# Reading a nanobody interface on a DjlA-type domain

An aspartate sits near the end of a helix on the target, a co-chaperone DjlA N-terminal domain-containing protein, with both polar and greasy nanobody side chains gathered around it. The site stretches from this helix to a neighboring one and the loop that follows it.

Target sequence: MSLSPQEALIYIMVVTSAADRKMDDSELKRIGSVVRQLPVFNDFSEDSLPLVAADCANMLDNDSDLQSVINDITADLPSHLNDTAYALAVEIAAADLQIRPEESRVLDLLRMKFGLDRLTSSAIEMAARARHRVV

Starting nanobody (VHH): QLQLQESGPGLVKPSETLSLTCTVSGGSVSSGSYAWGWIRQPPGKGLEWIGHILVTGATKYNPSLENRVTISVDTSKNQFSLKLSSVTAADTAVYYCARIFLLSKEIPHRGQGTLVTVSS

Predicted starting complex, target first:
């Protein structure tokens, strides 16, 4: 399987949202908002998002375990996007009040696969927590 | 709270089509985190996976049944269905609908089950 960098980033958000057990139309709309707003997606047609998400769901149904899924998604991701991918996964996971074990597993696998240092991963996590605080 | 409820005839004649519907409440068949499926348990035997469907329409069926099975989803009614054609006495079983989490395909969340007997 060969994914463009943009497709890989979308797959990471979809997998993280599916691990949340809340992947539905509202979550897909939230992923759409990220795609509209971030410069990494400038060339990406948002109209393609439902098809990319459907292809991701088929991959999840076909793969036997999460580590294989993460390895396949990230195989061709340029390394300068590793922290971007992690940041997007954390953003999706931080959107709910409680991180489920499956979401934590996704984040762990991404950190290990990317070799992110503790300062980088912690900074990304802290920024997401700060952004999702309630009054 | 998620509930899955099977409905359909409890008695089907040989060579006819077994048709069951699962009504989902407390959740949505449109969720991309899950597949929606059917399992059965013949009397005195273990559970047998029949197949499942994704909201995209993509299906997977047990190879031993695939030429007789159709699973479909109706998002407007929040339901999914099973049709098993050309039934015989061997198809007598308790049929369960189930929600399968795509990231961990352990024991699915399943309904109460409905007995379908194939008999003249």
């Amino acid at each position: 399987m060969s994914l463009s960098p943009q497709e890989a980033l979308i797959y990471i958000m979809v997998v993280t949202s599916a691990a949340d057990r809340k992947m539905d139309d509202s979550e897909l709309k939230r992923i759409g908002s990220v795609v509209r707003q971030l410069p990494v997606f400038n060339d990406f047609s948002e109209d393609s998002l439902p098809l990319v998400a459907a292809d991701c769901a088929n991959m999840l149904d076909n793969d036997s375990d999460l580590q294989s899924v993460i390895n396949d998604i990230t195989a061709d991701l340029p390394s300068h996007l590793n922290d971007t991918a992690y940041a997007l996964a954390v953003e999706i996971a931080a959107a709910d009040l409680q991180i489920r074990p499956e979401e934590s597993r996704v984040l762990d696998l991404l950190r290990m696969k990317f070799g992110l240092d503790r300062l980088t991963s912690s900074a990304i996590e802290m920024a997401a927590r700060a952004r999702h605080r309630v009054v | 709270q998620l509930q899955l409820q099977e409905s359909g005839p409890g008695l089907v004649k040989p060579s006819e089509t077994l048709s069951l519907t699962c009504t989902v409440s407390g959740g949505s068949v449109s969720s991309g985190s899950y597949a929606w499926g059917w399992i059965r348990q013949p009397p005195g035997k273990g559970l047998e996976w029949i197949g499942h469907i994704l909201v995209t329409g993509a299906t997977k069926y047990n190879p031993s049944l695939e030429n007789r099975v159709t699973i479909s989803v109706d998002t407007s009614k929040n339901q999914f269905s099973l049709k098993l054609s050309s039934v015989t006495a061997a198809d007598t079983a308790v049929y369960y609908c189930a929600r399968i989490f795509l990231l961990s395909k352990e024991i699915p969340h399943r309904g109460q089950g409905t007995l379908v007997t194939v008999s003249s």

All structures and binding effects here are computed predictions, and none has been measured. Residues are numbered sequentially along each chain, without an antibody numbering scheme.

That aspartate is the target's Asp61. Of the nanobody's three binding loops, CDR2 and CDR3 meet around it, while CDR1 lies by the target's Ala18. Each variant makes one substitution in the working design, meaning the best nanobody so far, and is ranked against it.

## CDR1 at the edge of the site

Ser31Arg replaces a nanobody serine that has no consistent contact with the target. The predicted consequence is that binding worsens. The variant has no reliable bound position, so its contacts cannot supply a reason, though arginine may be too long for this spot. Ser31 stays.

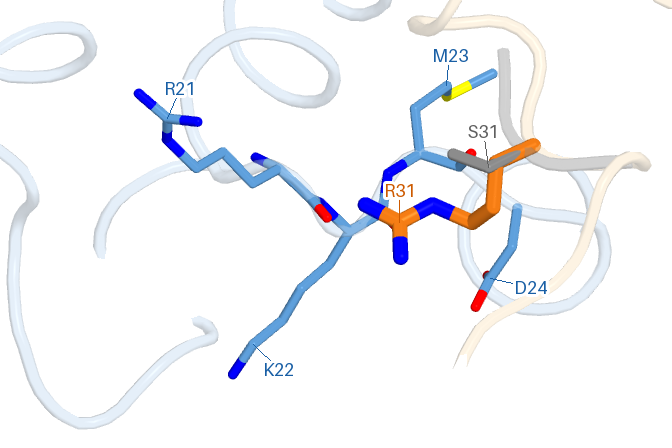
Ser31Arg overlaid on the earlier design's pose, with the old side chain in gray, the new one in orange, and the target's Arg21, Lys22, Met23 and Asp24 in blue. These views use one predicted model apiece and draw its polar contacts as dashes; only those that persist from model to model count as bonds in the text.

Next door, Gly32Asn adds a polar side chain to a residue that also lacks a lasting contact. Against the working design, this variant is expected to bind more weakly. Its placement is uncertain and the cause unclear, and the glycine is retained.

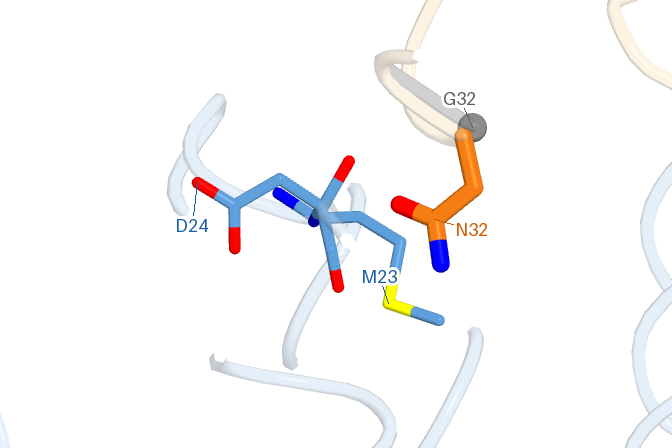
Gly32Asn overlaid on the earlier pose, beside the target's Met23 and Asp24.

## The lysines around Asp61

Lys105Gly removes a CDR3 side chain that hydrogen-bonds to the backbone of the target's Leu60 and rests against Asp61. The substitution reduces predicted affinity and is dropped. No dependable complex emerges, but glycine plausibly costs both those contacts and some of the loop's rigidity.

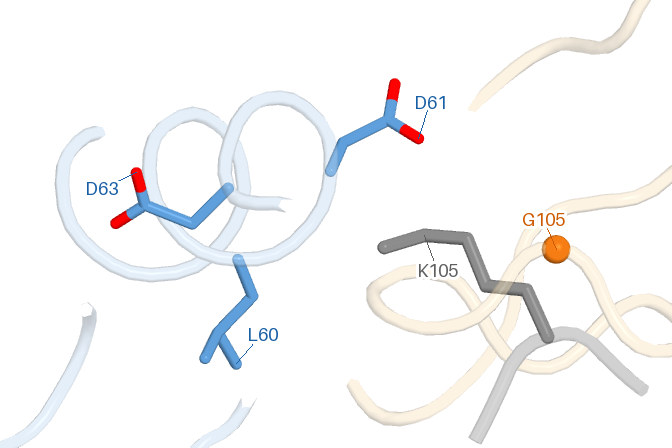
Lys105Gly overlaid on the earlier pose, with the target's Leu60, Asp61 and Asp63.

In CDR2, Lys60Asp reverses the charge of a residue that touches the target's Asp61 and hydrogen-bonds to its backbone and to Asn62. The modelled result is poorer binding, so Lys60 remains. The new contacts cannot be assigned with confidence, although repulsion between the new aspartate and Asp61 is a likely cause.

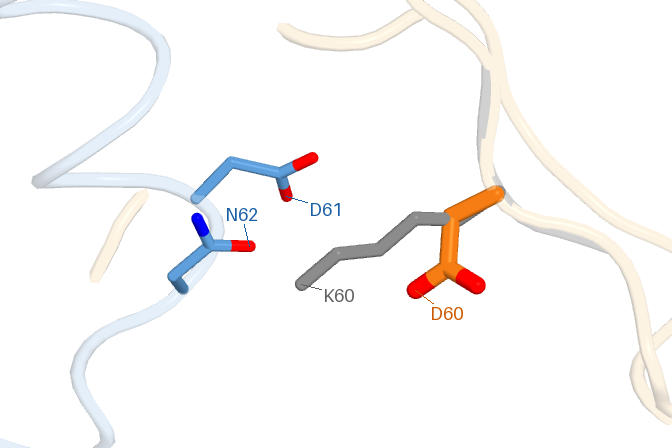
Lys60Asp overlaid on the earlier pose, near the target's Asp61 and Asn62.

## The margin of CDR3

Ser104Thr adds a methyl group to a nanobody residue with no regular partner on the target. Compared with the working design, the variant is predicted to bind more tightly, and it takes over that role. Threonine finds no regular partner here either, so the contacts leave the gain unexplained. Its branched side chain might help settle the loop.

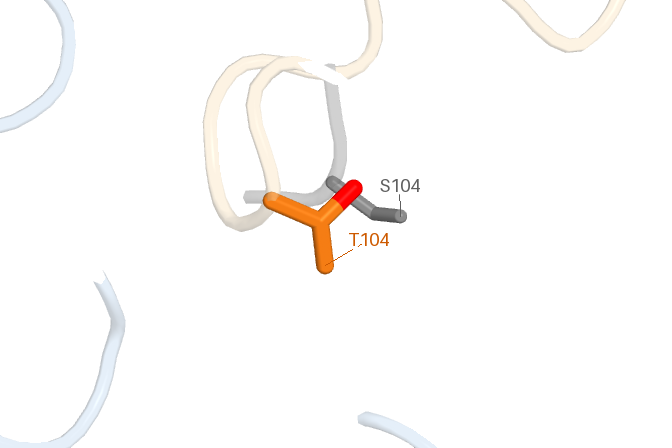
Ser104Thr, with no target residue close enough to be drawn.

## CDR1 and the loop at Arg21

Ser31Asn changes a serine that now just grazes the target's Arg21 and Met23. The substitution enhances computed affinity and is carried forward. Asn31 hydrogen-bonds to the backbone of both residues, while the nanobody's Leu103 loses touch with the target's Ala18. A compact amide can both donate and accept hydrogen bonds, and it probably matches this stretch of backbone better than the shorter serine or the much longer arginine.

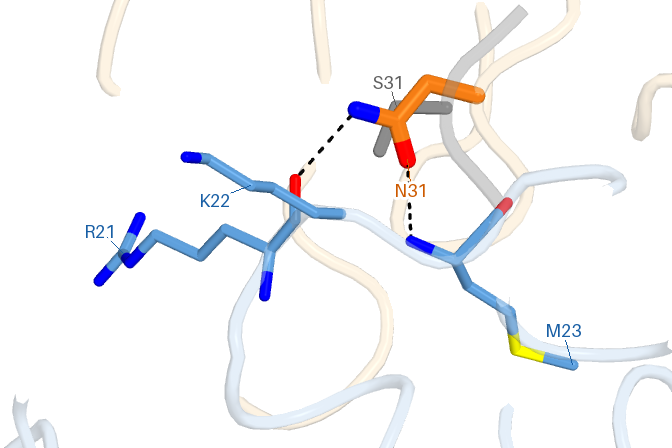
Ser31Asn beside the target's Arg21, Lys22 and Met23.

Tyr34Glu exchanges an aromatic ring lying against the target's Arg21 for an acid. Predicted binding worsens sharply, and Tyr34 is kept. Glutamate might look like a natural partner for arginine, but the variant has no convincing bound arrangement. The ring's broad surface, or its support of the nearby loops, may matter more than an opposite charge.

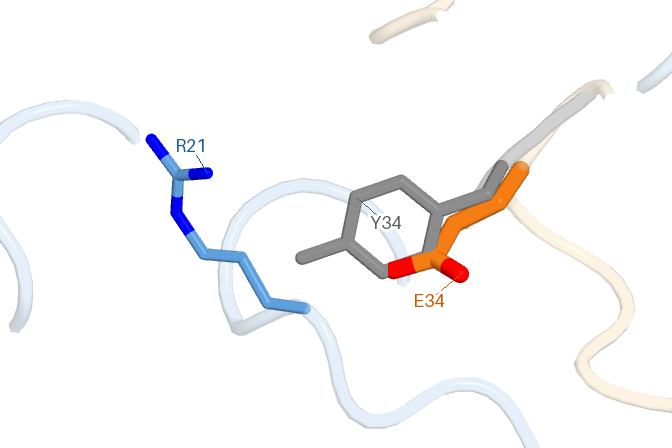
Tyr34Glu overlaid on the earlier pose, with the target's Arg21.

Gly32Leu alters a glycine that by now shares a backbone-to-backbone hydrogen bond with the target's Met23. Set against the working design, the variant is modelled to bind more tightly, and Leu32 is adopted. It preserves that bond and nestles against Met23, Ala53 and Ala57, while the nanobody's Thr56 gains packing and a hydrogen bond with the target's Asn58. Leucine likely covers a nonpolar patch between loop and helix that glycine cannot reach and asparagine would suit poorly.

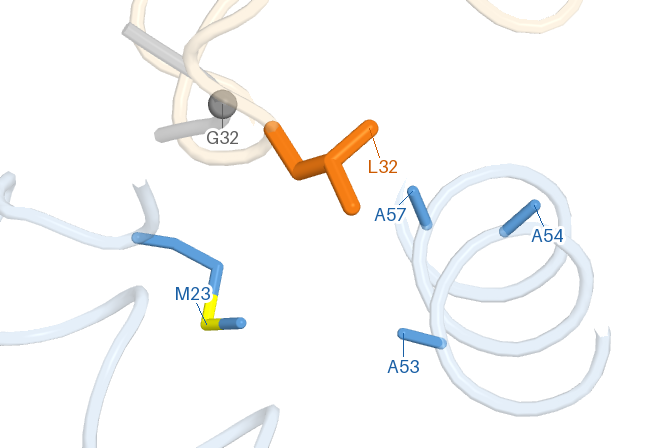
Gly32Leu among the target's Met23, Ala53, Ala54 and Ala57.

## CDR3 beside Arg21

Phe101Arg replaces a nanobody ring that contacts the target's Ala19, Arg21 and Glu102. The substitution lowers predicted affinity and is set aside. Of those partners, arginine keeps only Arg21, bringing two positive charges close together. CDR1 also loses contacts, including Ser33's hydrogen bond to the target's Ala18 backbone. Repulsion and lost contacts probably outweigh the new packing that the nanobody's Leu54 and Leu102 find along the Asp61 helix.

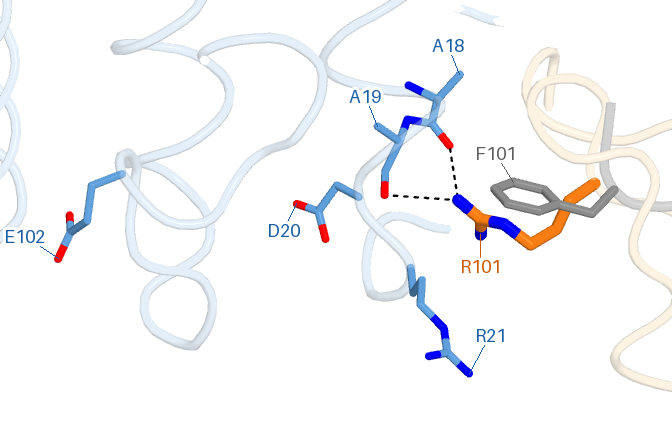
Phe101Arg with the target's Ala19, Arg21, Glu102 and their neighbors.

## CDR2 along the helix

His52Asn shrinks a nanobody residue that both leans on the target's Asp61 and hydrogen-bonds to it. The expected effect is weaker binding, so His52 stays. Asparagine makes the hydrogen bond but not the packing. The nanobody's Thr56 also lets go of Asn58, and its Lys60 loses the bond to Asn62. The histidine ring may help seat the whole loop against the helix.

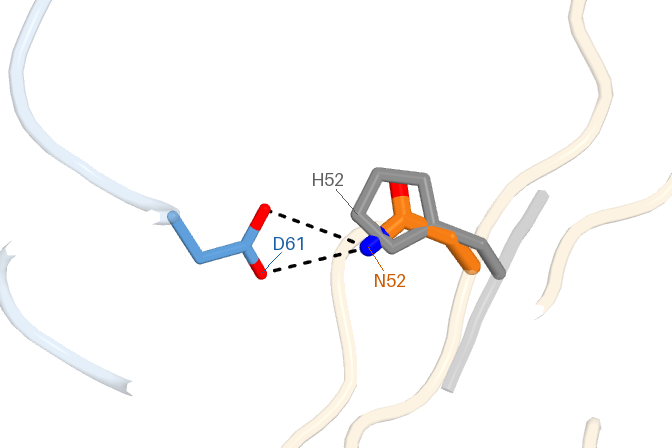
His52Asn next to the target's Asp61.

Leu54His puts a polar ring in place of a leucine that rests on the target's Ala57 and Asp61. Relative to the working design, the variant is predicted to bind far more weakly, and it is not kept. Histidine touches only Ala57. In CDR1, Leu32 parts from the target's Ala53 and Ala57, and Asn31 loses its bond to Arg21. This suggests that the nanobody's Leu32 and Leu54 form a shared nonpolar surface, which histidine disturbs.

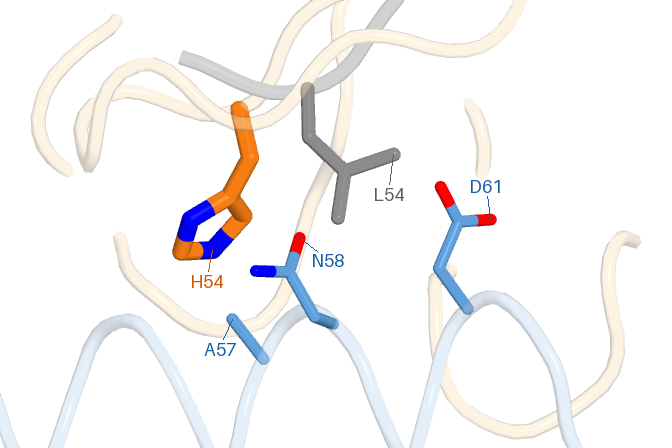
Leu54His beside the target's Ala57, Asn58 and Asp61.

## CDR3 between the helices

Leu103Val shortens a side chain in contact with the target's Ala19, Leu60 and Leu66. The substitution raises modelled affinity and joins the working design. Valine gives up Leu60, keeps the other partners and adds Ala18 and Glu102. New hydrogen bonds also run from the nanobody's Ser33 to the backbone of Lys22, and from its Lys105 to the backbone of Asp61. The smaller residue may let the neighboring parts of the nanobody settle more closely.

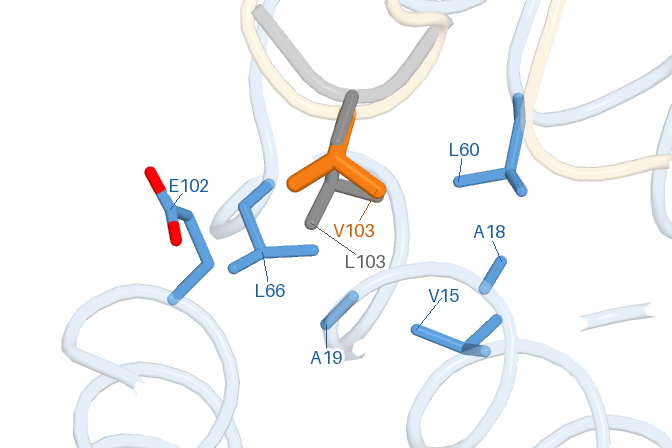
Leu103Val among the target's Val15, Ala18, Ala19, Leu60, Leu66 and Glu102.

## CDR1 around Met23

Asn31Ile swaps the amide bonded to the backbone of the target's Arg21 and Met23 for a hydrocarbon of similar size. The computed consequence is much worse binding, and Asn31 is retained. Isoleucine touches Met23 and Asp24, but its side chain cannot form hydrogen bonds. The nanobody's Leu32 also loses its hold on Met23, and Ser33 its bond to Ala18. A new salt bridge from the nanobody's Glu106 to Arg21 apparently cannot make up for the broken network.

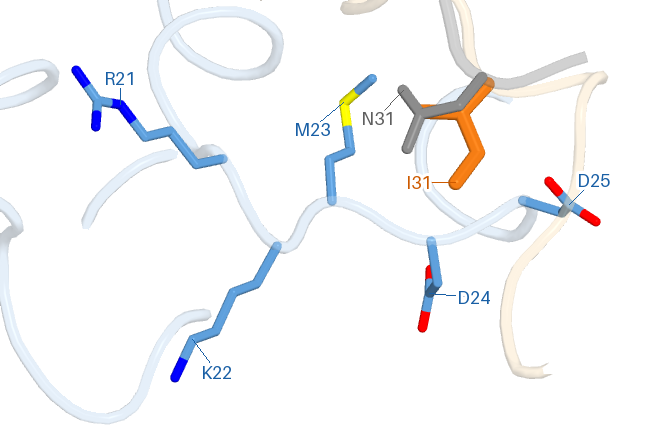
Asn31Ile alongside the target's residues Arg21 through Asp25.

Ser33Met enlarges a serine that touches the target's Ala18 and Arg21 and hydrogen-bonds to the backbone of Ala18, Lys22 and Met23. Versus the working design, this variant is expected to bind far more weakly, so Ser33 remains. Methionine lies against Ala18 and Met23 without those bonds, and the neighboring Asn31 and Leu32 lose their bonds to Arg21 and Met23, respectively. The Glu106 salt bridge appears again, and the nanobody's Phe101 reaches Ala18. Methionine's bulk probably wedges CDR1 away from the target loop.

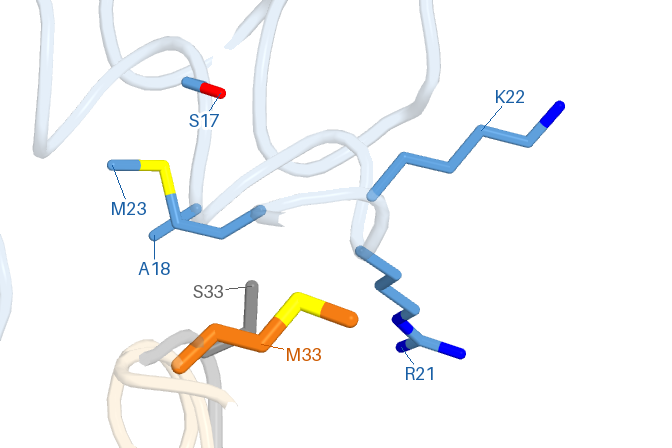
Ser33Met with the target's Ser17, Ala18, Arg21, Lys22 and Met23.

Leu32Gly restores the starting residue where leucine shares a backbone hydrogen bond with the target's Met23 and contacts Met23, Ala53 and Ala57. The substitution greatly reduces predicted affinity, and Leu32 stays. The variant cannot be placed reliably, but the result supports the inference that covering this nonpolar patch matters.

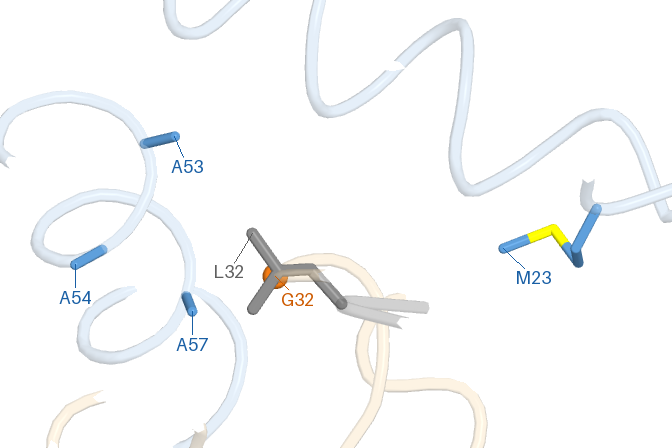
Leu32Gly overlaid on the earlier pose, with the target's Met23, Ala53, Ala54 and Ala57.

## The whole interface

The best design of the series carries Ser31Asn, Gly32Leu, Leu103Val and Ser104Thr. It is predicted to bind far better than the starting nanobody, and its interface is modelled with confidence.

Final nanobody: QLQLQESGPGLVKPSETLSLTCTVSGGSVSNLSYAWGWIRQPPGKGLEWIGHILVTGATKYNPSLENRVTISVDTSKNQFSLKLSSVTAADTAVYYCARIFLVTKEIPHRGQGTLVTVSS

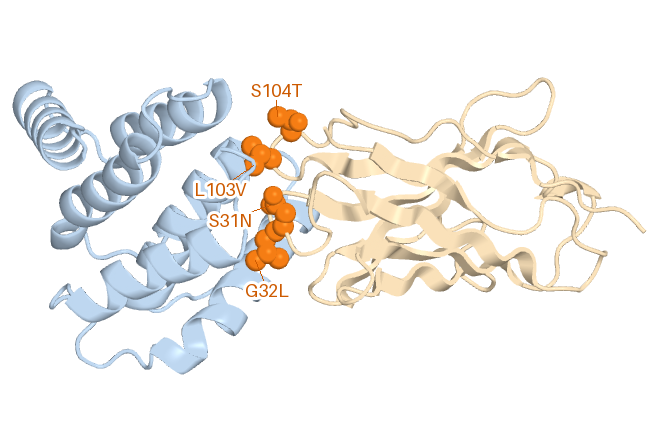
The final complex, with the target in pale blue, the nanobody in pale orange, and the side chains that differ from the start as orange spheres.

Along the target's backbone at Ala18 and from Arg21 to Met23, the predictions favor compact hydrogen-bonding side chains, here Asn31 and Ser33. They favor aliphatic residues fitted to the nonpolar surfaces: Leu32 and Leu54 around the target's Ala57, and the shorter Val103 against Ala18, Ala19 and Leu66. Beside the target's Arg21, they prefer the rings of Tyr34 and Phe101 to the charged replacements tried.

Around the target's Asp61, the favored residues combine packing with hydrogen bonds, as the nanobody's His52 and Lys60 do, with Lys105 bonding to the nearby backbone. Thr104 is also preferred and touches the target's Glu102 in the final complex, although its predicted benefit appears before that contact does.

The predictions argue against placing like charges beside the target's Arg21 or Asp61, trimming the side chains around Asp61, and putting polar groups over the alanine patch. They also disfavor bulky or greasy residues at nanobody positions 31 and 33, where the target's backbone offers hydrogen bonds.